# Mutating a minibinder against a DUF5053 protein

The target is a DUF5053 domain-containing protein from Bacteroidaceae, and the sequence used here may be just one domain of it. Its binding site is mostly helical, mixing hydrophobic side chains with charged ones, including several arginines.

Target sequence: MKLEVKELIDLYVANIPNTKTEEGRKESDRLLAEAMALTITPEEKKEAGAYMREAMRNRNKKRTDVDTRTMLDEIKSAVSMAYIAENYFGKGRAWMNQRINNTVVNGKPTAFTNEELKILADSLGDIGNRLIALSRSIHRSL

Starting binder: PSESQIKQLRLVAEFFFGDNEELVEKIIDEAKKSKKEGKEFVEENVEDEELAEIVVNYIDEVLD

The predicted pose of the binder on its target:
């Protein structure tokens, strides 16, 4: 399988959360169409399909092994989990609390997936950048 | 679901099931009716349970 096809599939999978916008959908279409255009032989198609399957499986893997409750404990009095749920996930506080605490539903613990952990990490990074920018702005107003 | 969302599902389904065009078209026909019907069809008709779960999760996330 061509390295270029692996890279396109990785980019496509990473772009799935952006598909709620027209711009994100167009980028997903472009990436997938390019990957398909580069997979000509039956062997190439089989390899690309297997790679896509593994990338999707990994993305969707529930990370019950990651202790998000402990990781977030230090910052949860300063950063609203409900705000993150609503503005970065499009979800409610209950959904967020279930995943933070690994709440058991129908005999199975809930957990963030790998993709959701990436979104969580990116949201904290974005909020941190906004905090730095505001700090600088207040200093300039002194 | 929007036409754009159905187009994306078709491309993904073609990527996984491309040599089974009948299966792809049936998935699309059910998903056009509703997100729920698309998910149920995949659960009932895709024998590979891991791949079925992947496609169900994709439909759930991407389609309105």
């Amino acid at each position: 399988m061509k390295l270029e096809v692996k890279e396109l599939i990785d980019l496509y999978v990473a772009n799935i959360p952006n598909t709620k916008t027209e711009e994100g959908r167009k980028e997903s279409d472009r990436l997938l169409a390019e990957a398909m255009a580069l997979t000509i032989t039956p062997e190439e198609k089989k390899e690309a399909g297997a790679y896509m399957r593994e990338a999707m499986r990994n993305r969707n893997k529930k990370r019950t092994d990651v202790d998000t409750r402990t990781m977030l404990d230090e910052i949860k009095s300063a950063v609203s989990m409900a705000y993150i749920a609503e503005n970065y996930f499009g979800k409610g506080r209950a959904w967020m609390n279930q995943r933070i605490n690994n709440t058991v539903v129908n005999g199975k613990p809930t957990a963030f997936t790998n993709e959701e952990l990436k979104i969580l990490a990116d949201s904290l990074g974005d909020i941190g950048n906004r905090l730095i920018a505001l700090s600088r702005s207040i200093h300039r107003s002194l | 679901p929007s036409e754009s969302q159905i187009k994306q599902l078709r491309l993904v389904a073609e990527f996984f099931f491309g040599d089974n065009e009948e299966l792809v078209e049936k998935i699309i026909d059910e998903a056009k009716k509703s997100k729920k019907e698309g998910k149920e069809f995949v659960e009932e008709n895709v024998e590979d349970e891991e791949l079925a779960e992947i496609v169900v999760n994709y439909i759930d996330e991407v389609l309105d």

The 64-residue binder meets the site mainly through its first and fourth helices. Each mutant is made from the running best, initially this starting design, and compared with it. Structures and outcomes alike are computational, so every verdict comes from a prediction rather than an assay.

## E to I at position 61

The calculation strongly disfavors this mutant. Binder E61, on the fourth helix, forms a salt bridge with target R59 and rests against target I16. Isoleucine keeps no stable contact, and the binder adopts a different pose. The lost charge pair may have helped hold this end of the helix in place.

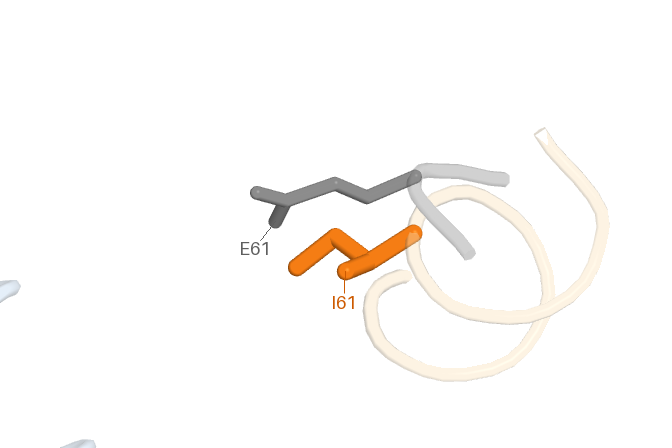
E to I at position 61, with the old binder overlaid on the new pose, the old side chain gray and the new one orange; target residues, blue in these close-ups, are too distant to draw here. These views use one predicted model apiece and draw its polar contacts as dashes; the text goes by what most predictions agree on, which may be fewer bonds.

## L to P at position 63

This mutation is heavily disfavored. Binder L63 sits in the C-terminal tail without a lasting target contact, yet with proline the model cannot place the binder reliably. The contacts don't explain this, though proline's restricted backbone might disturb the end of the neighboring helix.

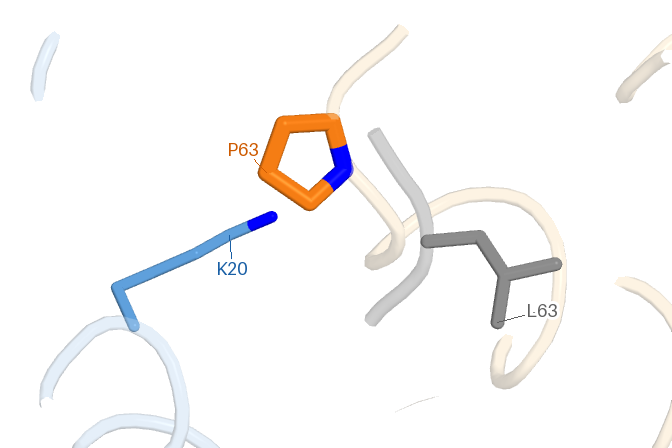
L to P at position 63 near target K20, with the mutant overlaid on the earlier pose.

## E to Q at position 25

The calculation is essentially indifferent. Binder position 25 lies on the second helix, where neither the acid nor the amide holds on to the target. Elsewhere, binder K7 gains packing against target D29, and binder E14 against target M36, to no clear benefit. The starting design remains the running best.

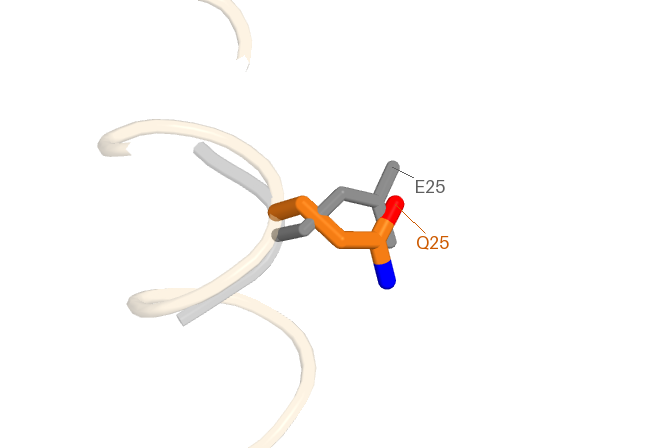
E to Q at position 25, with no target residue near enough to draw.

## L to K at position 51 and I to N at position 54

The pair is disfavored by a wide margin. On the binder's fourth helix, L51 leans on target R53, while I54 nestles against R53, M56 and R57. The mutant has no dependable pose. Lysine could repel the arginines, and asparagine offers less nonpolar surface, but their effects cannot be separated here.

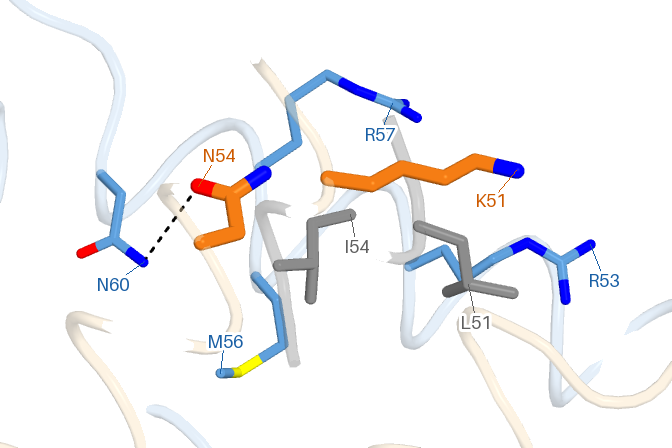
L to K at position 51 and I to N at position 54, with target R53, M56, R57 and N60.

## E to R at position 61

The charge reversal is disfavored. The binder gives up its salt bridge to target R59 and docks differently. Its new arginine pairs with target D29, but also presses against the like-charged target R25. As with isoleucine, removing the acid seems to cost the original arrangement.

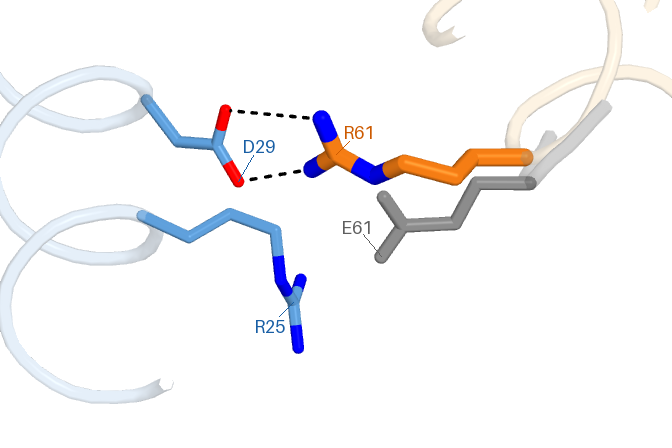
E to R at position 61 beside target R25 and D29, with the old binder overlaid on the new pose.

## D to S at position 48

The calculation disfavors serine here. Binder D48 reaches from a loop to form a salt bridge with target R53, whereas the neutral serine makes no persistent contact. Binder E50 also loses its bridge to R53, which suggests that the two acids hold this arginine together.

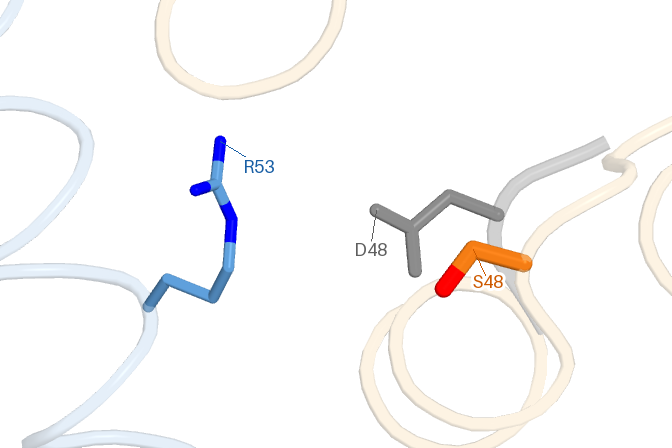
D to S at position 48, with target R53.

## F to Y at position 16

This mutant is sharply disfavored. Binder F16, on the first helix, lies against target M52 and R53, and tyrosine keeps both partners while adding a hydroxyl. Binder I54 does lose touch with target R57, but the contacts offer little to explain so large a drop.

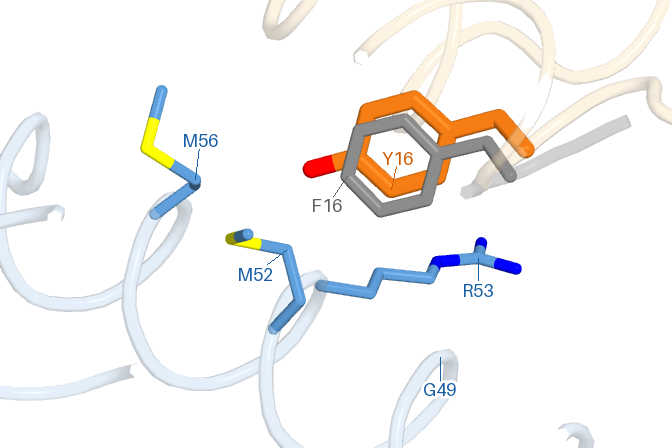
F to Y at position 16, with target G49, M52, R53 and M56.

## K to P at position 7 and F to P at position 16

The calculation comes down hard against the double mutant. Binder K7 had a salt bridge to target D29, and binder F16 covered target M52 and R53. With the prolines, no convincing pose emerges. Both side chains are gone, and proline lacks the backbone NH that a helix uses for hydrogen bonding, so either mutation could disrupt the first helix.

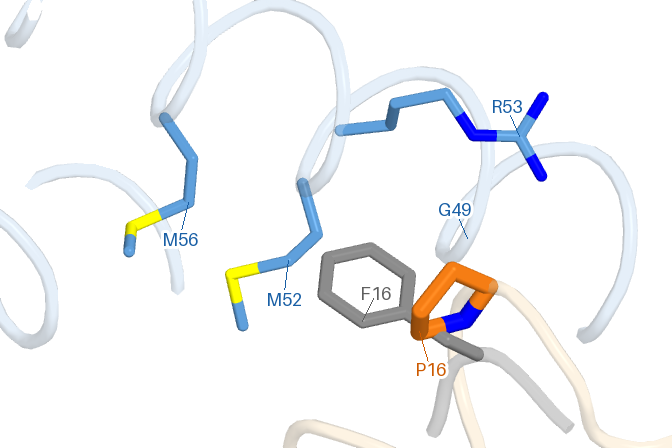
F to P at position 16, with target G49, M52, R53 and M56.

## K to R at position 7

Arginine is favored by the calculation. Like the lysine, binder R7 forms a salt bridge with target D29, and it also packs against that residue. Its broad, flat guanidinium group may engage the carboxylate more fully than lysine's amine does. This mutant becomes the running best.

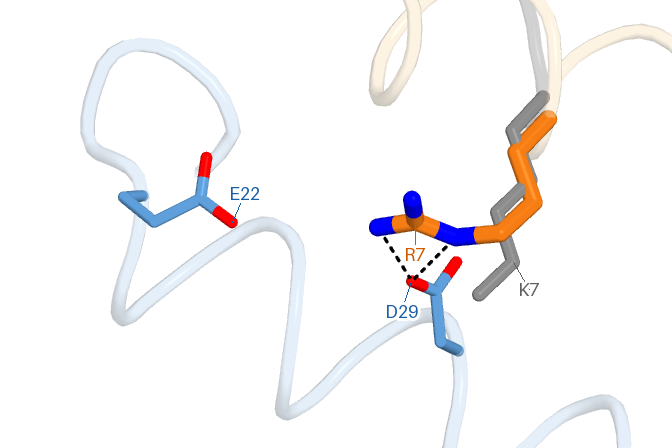
K to R at position 7, with target E22 and D29.

## I to H at position 54

Histidine is strongly disfavored. Binder I54 fits against target M56 and the arginines R53 and R57, and replacing it leaves the binder's placement uncertain. Arginine has a hydrocarbon stalk beneath its charged tip, so this patch plausibly suits a branched, nonpolar side chain better than a polar ring. That reading also fits the earlier mutant containing asparagine here.

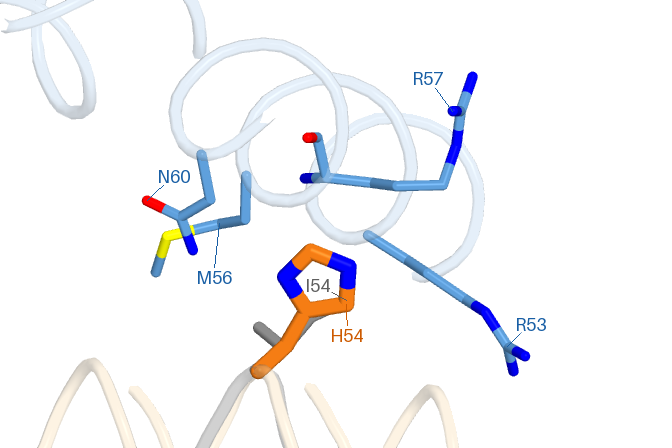
I to H at position 54 near target R53, M56, R57 and N60, with the mutant overlaid on the earlier pose.

## Q to I at position 8

The calculation favors this mutation. In the running best, binder Q8 touches target T19 and R25, while isoleucine sits against R25 and D29, perhaps covering their nonpolar portions more snugly. Binder S4 now meets target R25, and binder E14 meets target M36. In exchange, binder F15 leaves target G49, and binder E61 leaves target I16. I8 joins R7 in the running best.

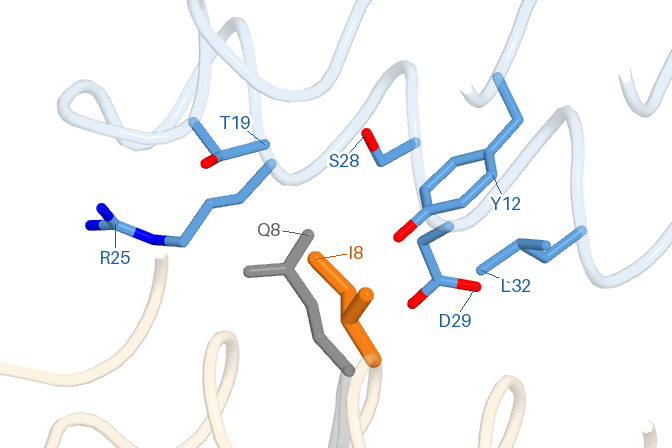
Q to I at position 8, with target Y12, T19, R25, S28, D29 and L32.

## F to Y at position 16 and N to L at position 57

Together, these mutations are favored. Binder Y16 retains target M52 and R53 but drops the contact with M56 that phenylalanine has in the running best. Binder position 57 only grazes target N60, before and after. Binder I54 regains target R53, while binder V12 loses target Y12 and binder Y58 loses target M56.

Tyrosine alone was sharply disfavored in the starting design. Leucine may help by stabilizing the fourth helix, but R7 and I8 are also present now, so neither new mutation can take the credit. Both are carried forward.

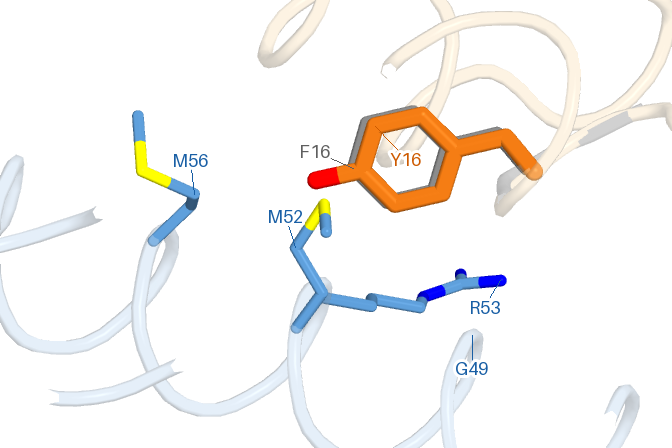
F to Y at position 16, with target G49, M52, R53 and M56.

## L to V at position 57 and E to R at position 61

This combination is heavily disfavored. Binder L57 only brushes target N60, but binder E61 supplies the salt bridge to target R59, and the mutant has no reliable pose. Arginine at 61 was already disfavored alone, making it a likely contributor. Valine is less suited to helices than leucine and may add to the cost.

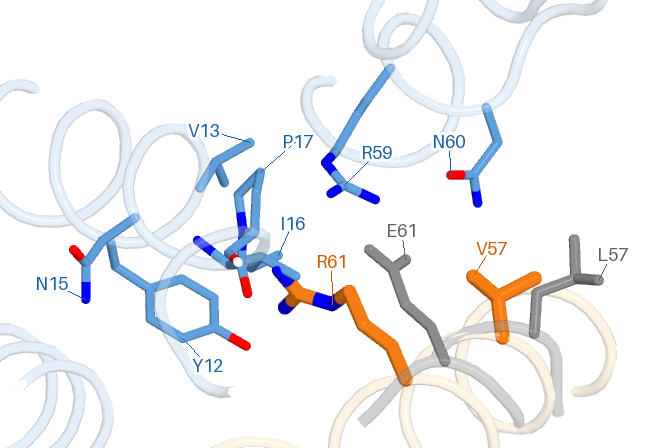
L to V at position 57 and E to R at position 61, overlaid on the earlier pose near target residues including I16, R59 and N60.

## Y to I at position 58

The calculation disfavors this mutant by a large margin. Binder Y58 hydrogen-bonds to target Y12 and packs against target Y12 and I16. Isoleucine cannot make that bond, and it settles against Y12, M52 and M56 as the pose shifts.

Along the binder's first helix, S2 and Q5 pick up target R25, and L11 picks up A33. However, binder I8, E14 and F15 lose target D29, M36 and L32, respectively. The tyrosine's ring and hydroxyl appear to help position the whole binder.

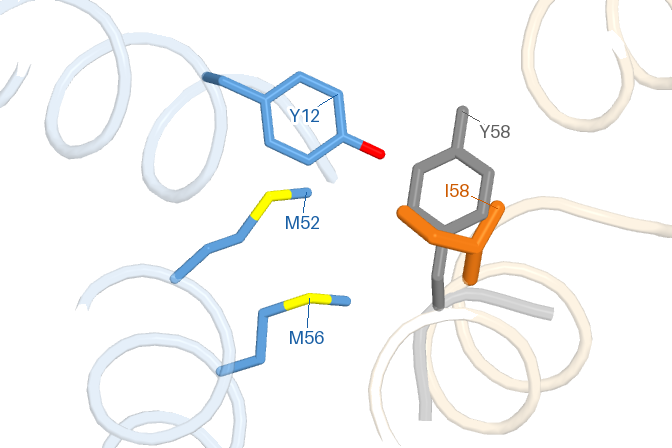
Y to I at position 58 with target Y12, M52 and M56, and the old binder overlaid on the new pose.

## E to Q at position 14

This mutation is neither favored nor disfavored. Binder E14 lies against target M36 without a salt bridge, so its charge probably matters little. Glutamine makes only a glancing contact with M36, and binder I54 loses target R53. The running best keeps E14.

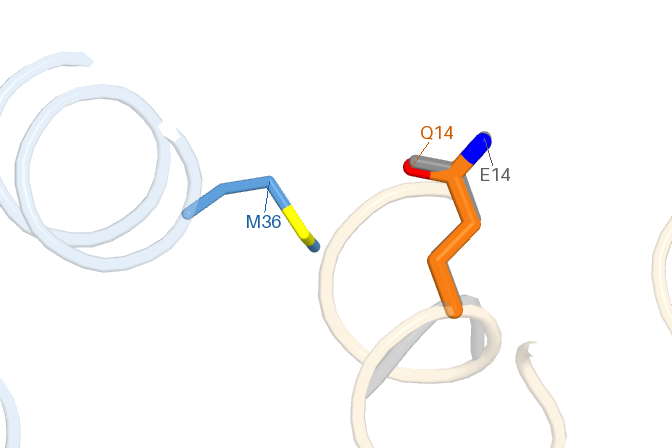
E to Q at position 14, with target M36.

## E to D at position 50

Aspartate is strongly disfavored by the calculation. Binder E50 forms salt bridges with target R53 and R57 and packs along R57, whereas the mutant cannot be placed with confidence. The charge is unchanged, so the cost may come from aspartate's shorter reach or its poorer fit in a helix.

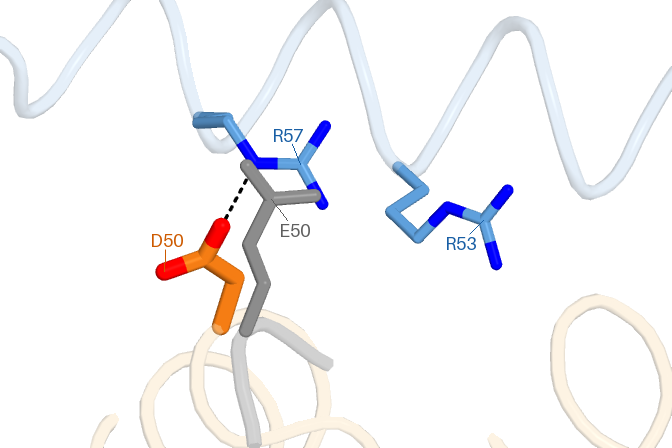
E to D at position 50, with target R53 and R57.

## The overall best design

The best design carries K to R at position 7, Q to I at position 8, F to Y at position 16 and N to L at position 57. The calculation strongly favors it over the start, and its interface is predicted with confidence.

Final binder: PSESQIRILRLVAEFYFGDNEELVEKIIDEAKKSKKEGKEFVEENVEDEELAEIVVLYIDEVLD

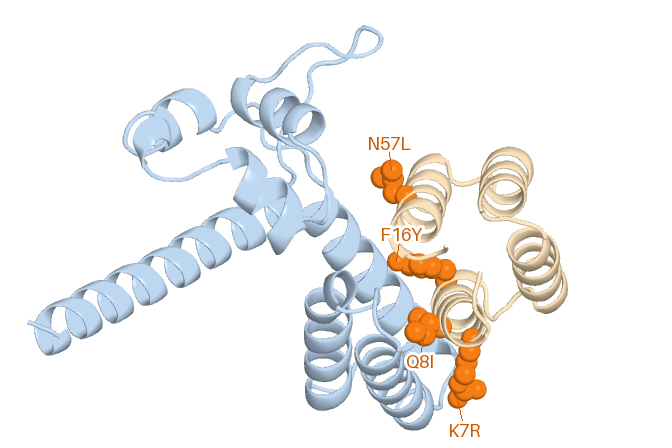
The final complex, with the target pale blue, the binder pale orange and the side chains that differ from the start as orange spheres.

## What this target wants from a binder

The predictions favor acids facing the target's arginines: binder D48 at R53, a full-length glutamate at position 50 for R53 and R57, and binder E61 at R59. At target D29, they prefer arginine to lysine at binder position 7, with a nonpolar isoleucine beside it at position 8.

Hydrophobic packing carries the rest of the modelled interface. Binder I54 suits target R53 and M56, and binder Y58 offers target Y12 both a ring and a hydrogen bond. Binder L11 and F15 cover the patch around target L32, though neither was mutated, and L51 was changed only in a pair. Binder position 16 presents an aromatic ring to target M52 and R53, with tyrosine favored only in the company of R7, I8 and L57.

Binder positions 14 and 25 tolerate glutamine. The predictions argue against removing or shortening the salt-bridging acids, making position 54 polar, replacing Y58 with isoleucine, and putting prolines in the first helix or at position 63.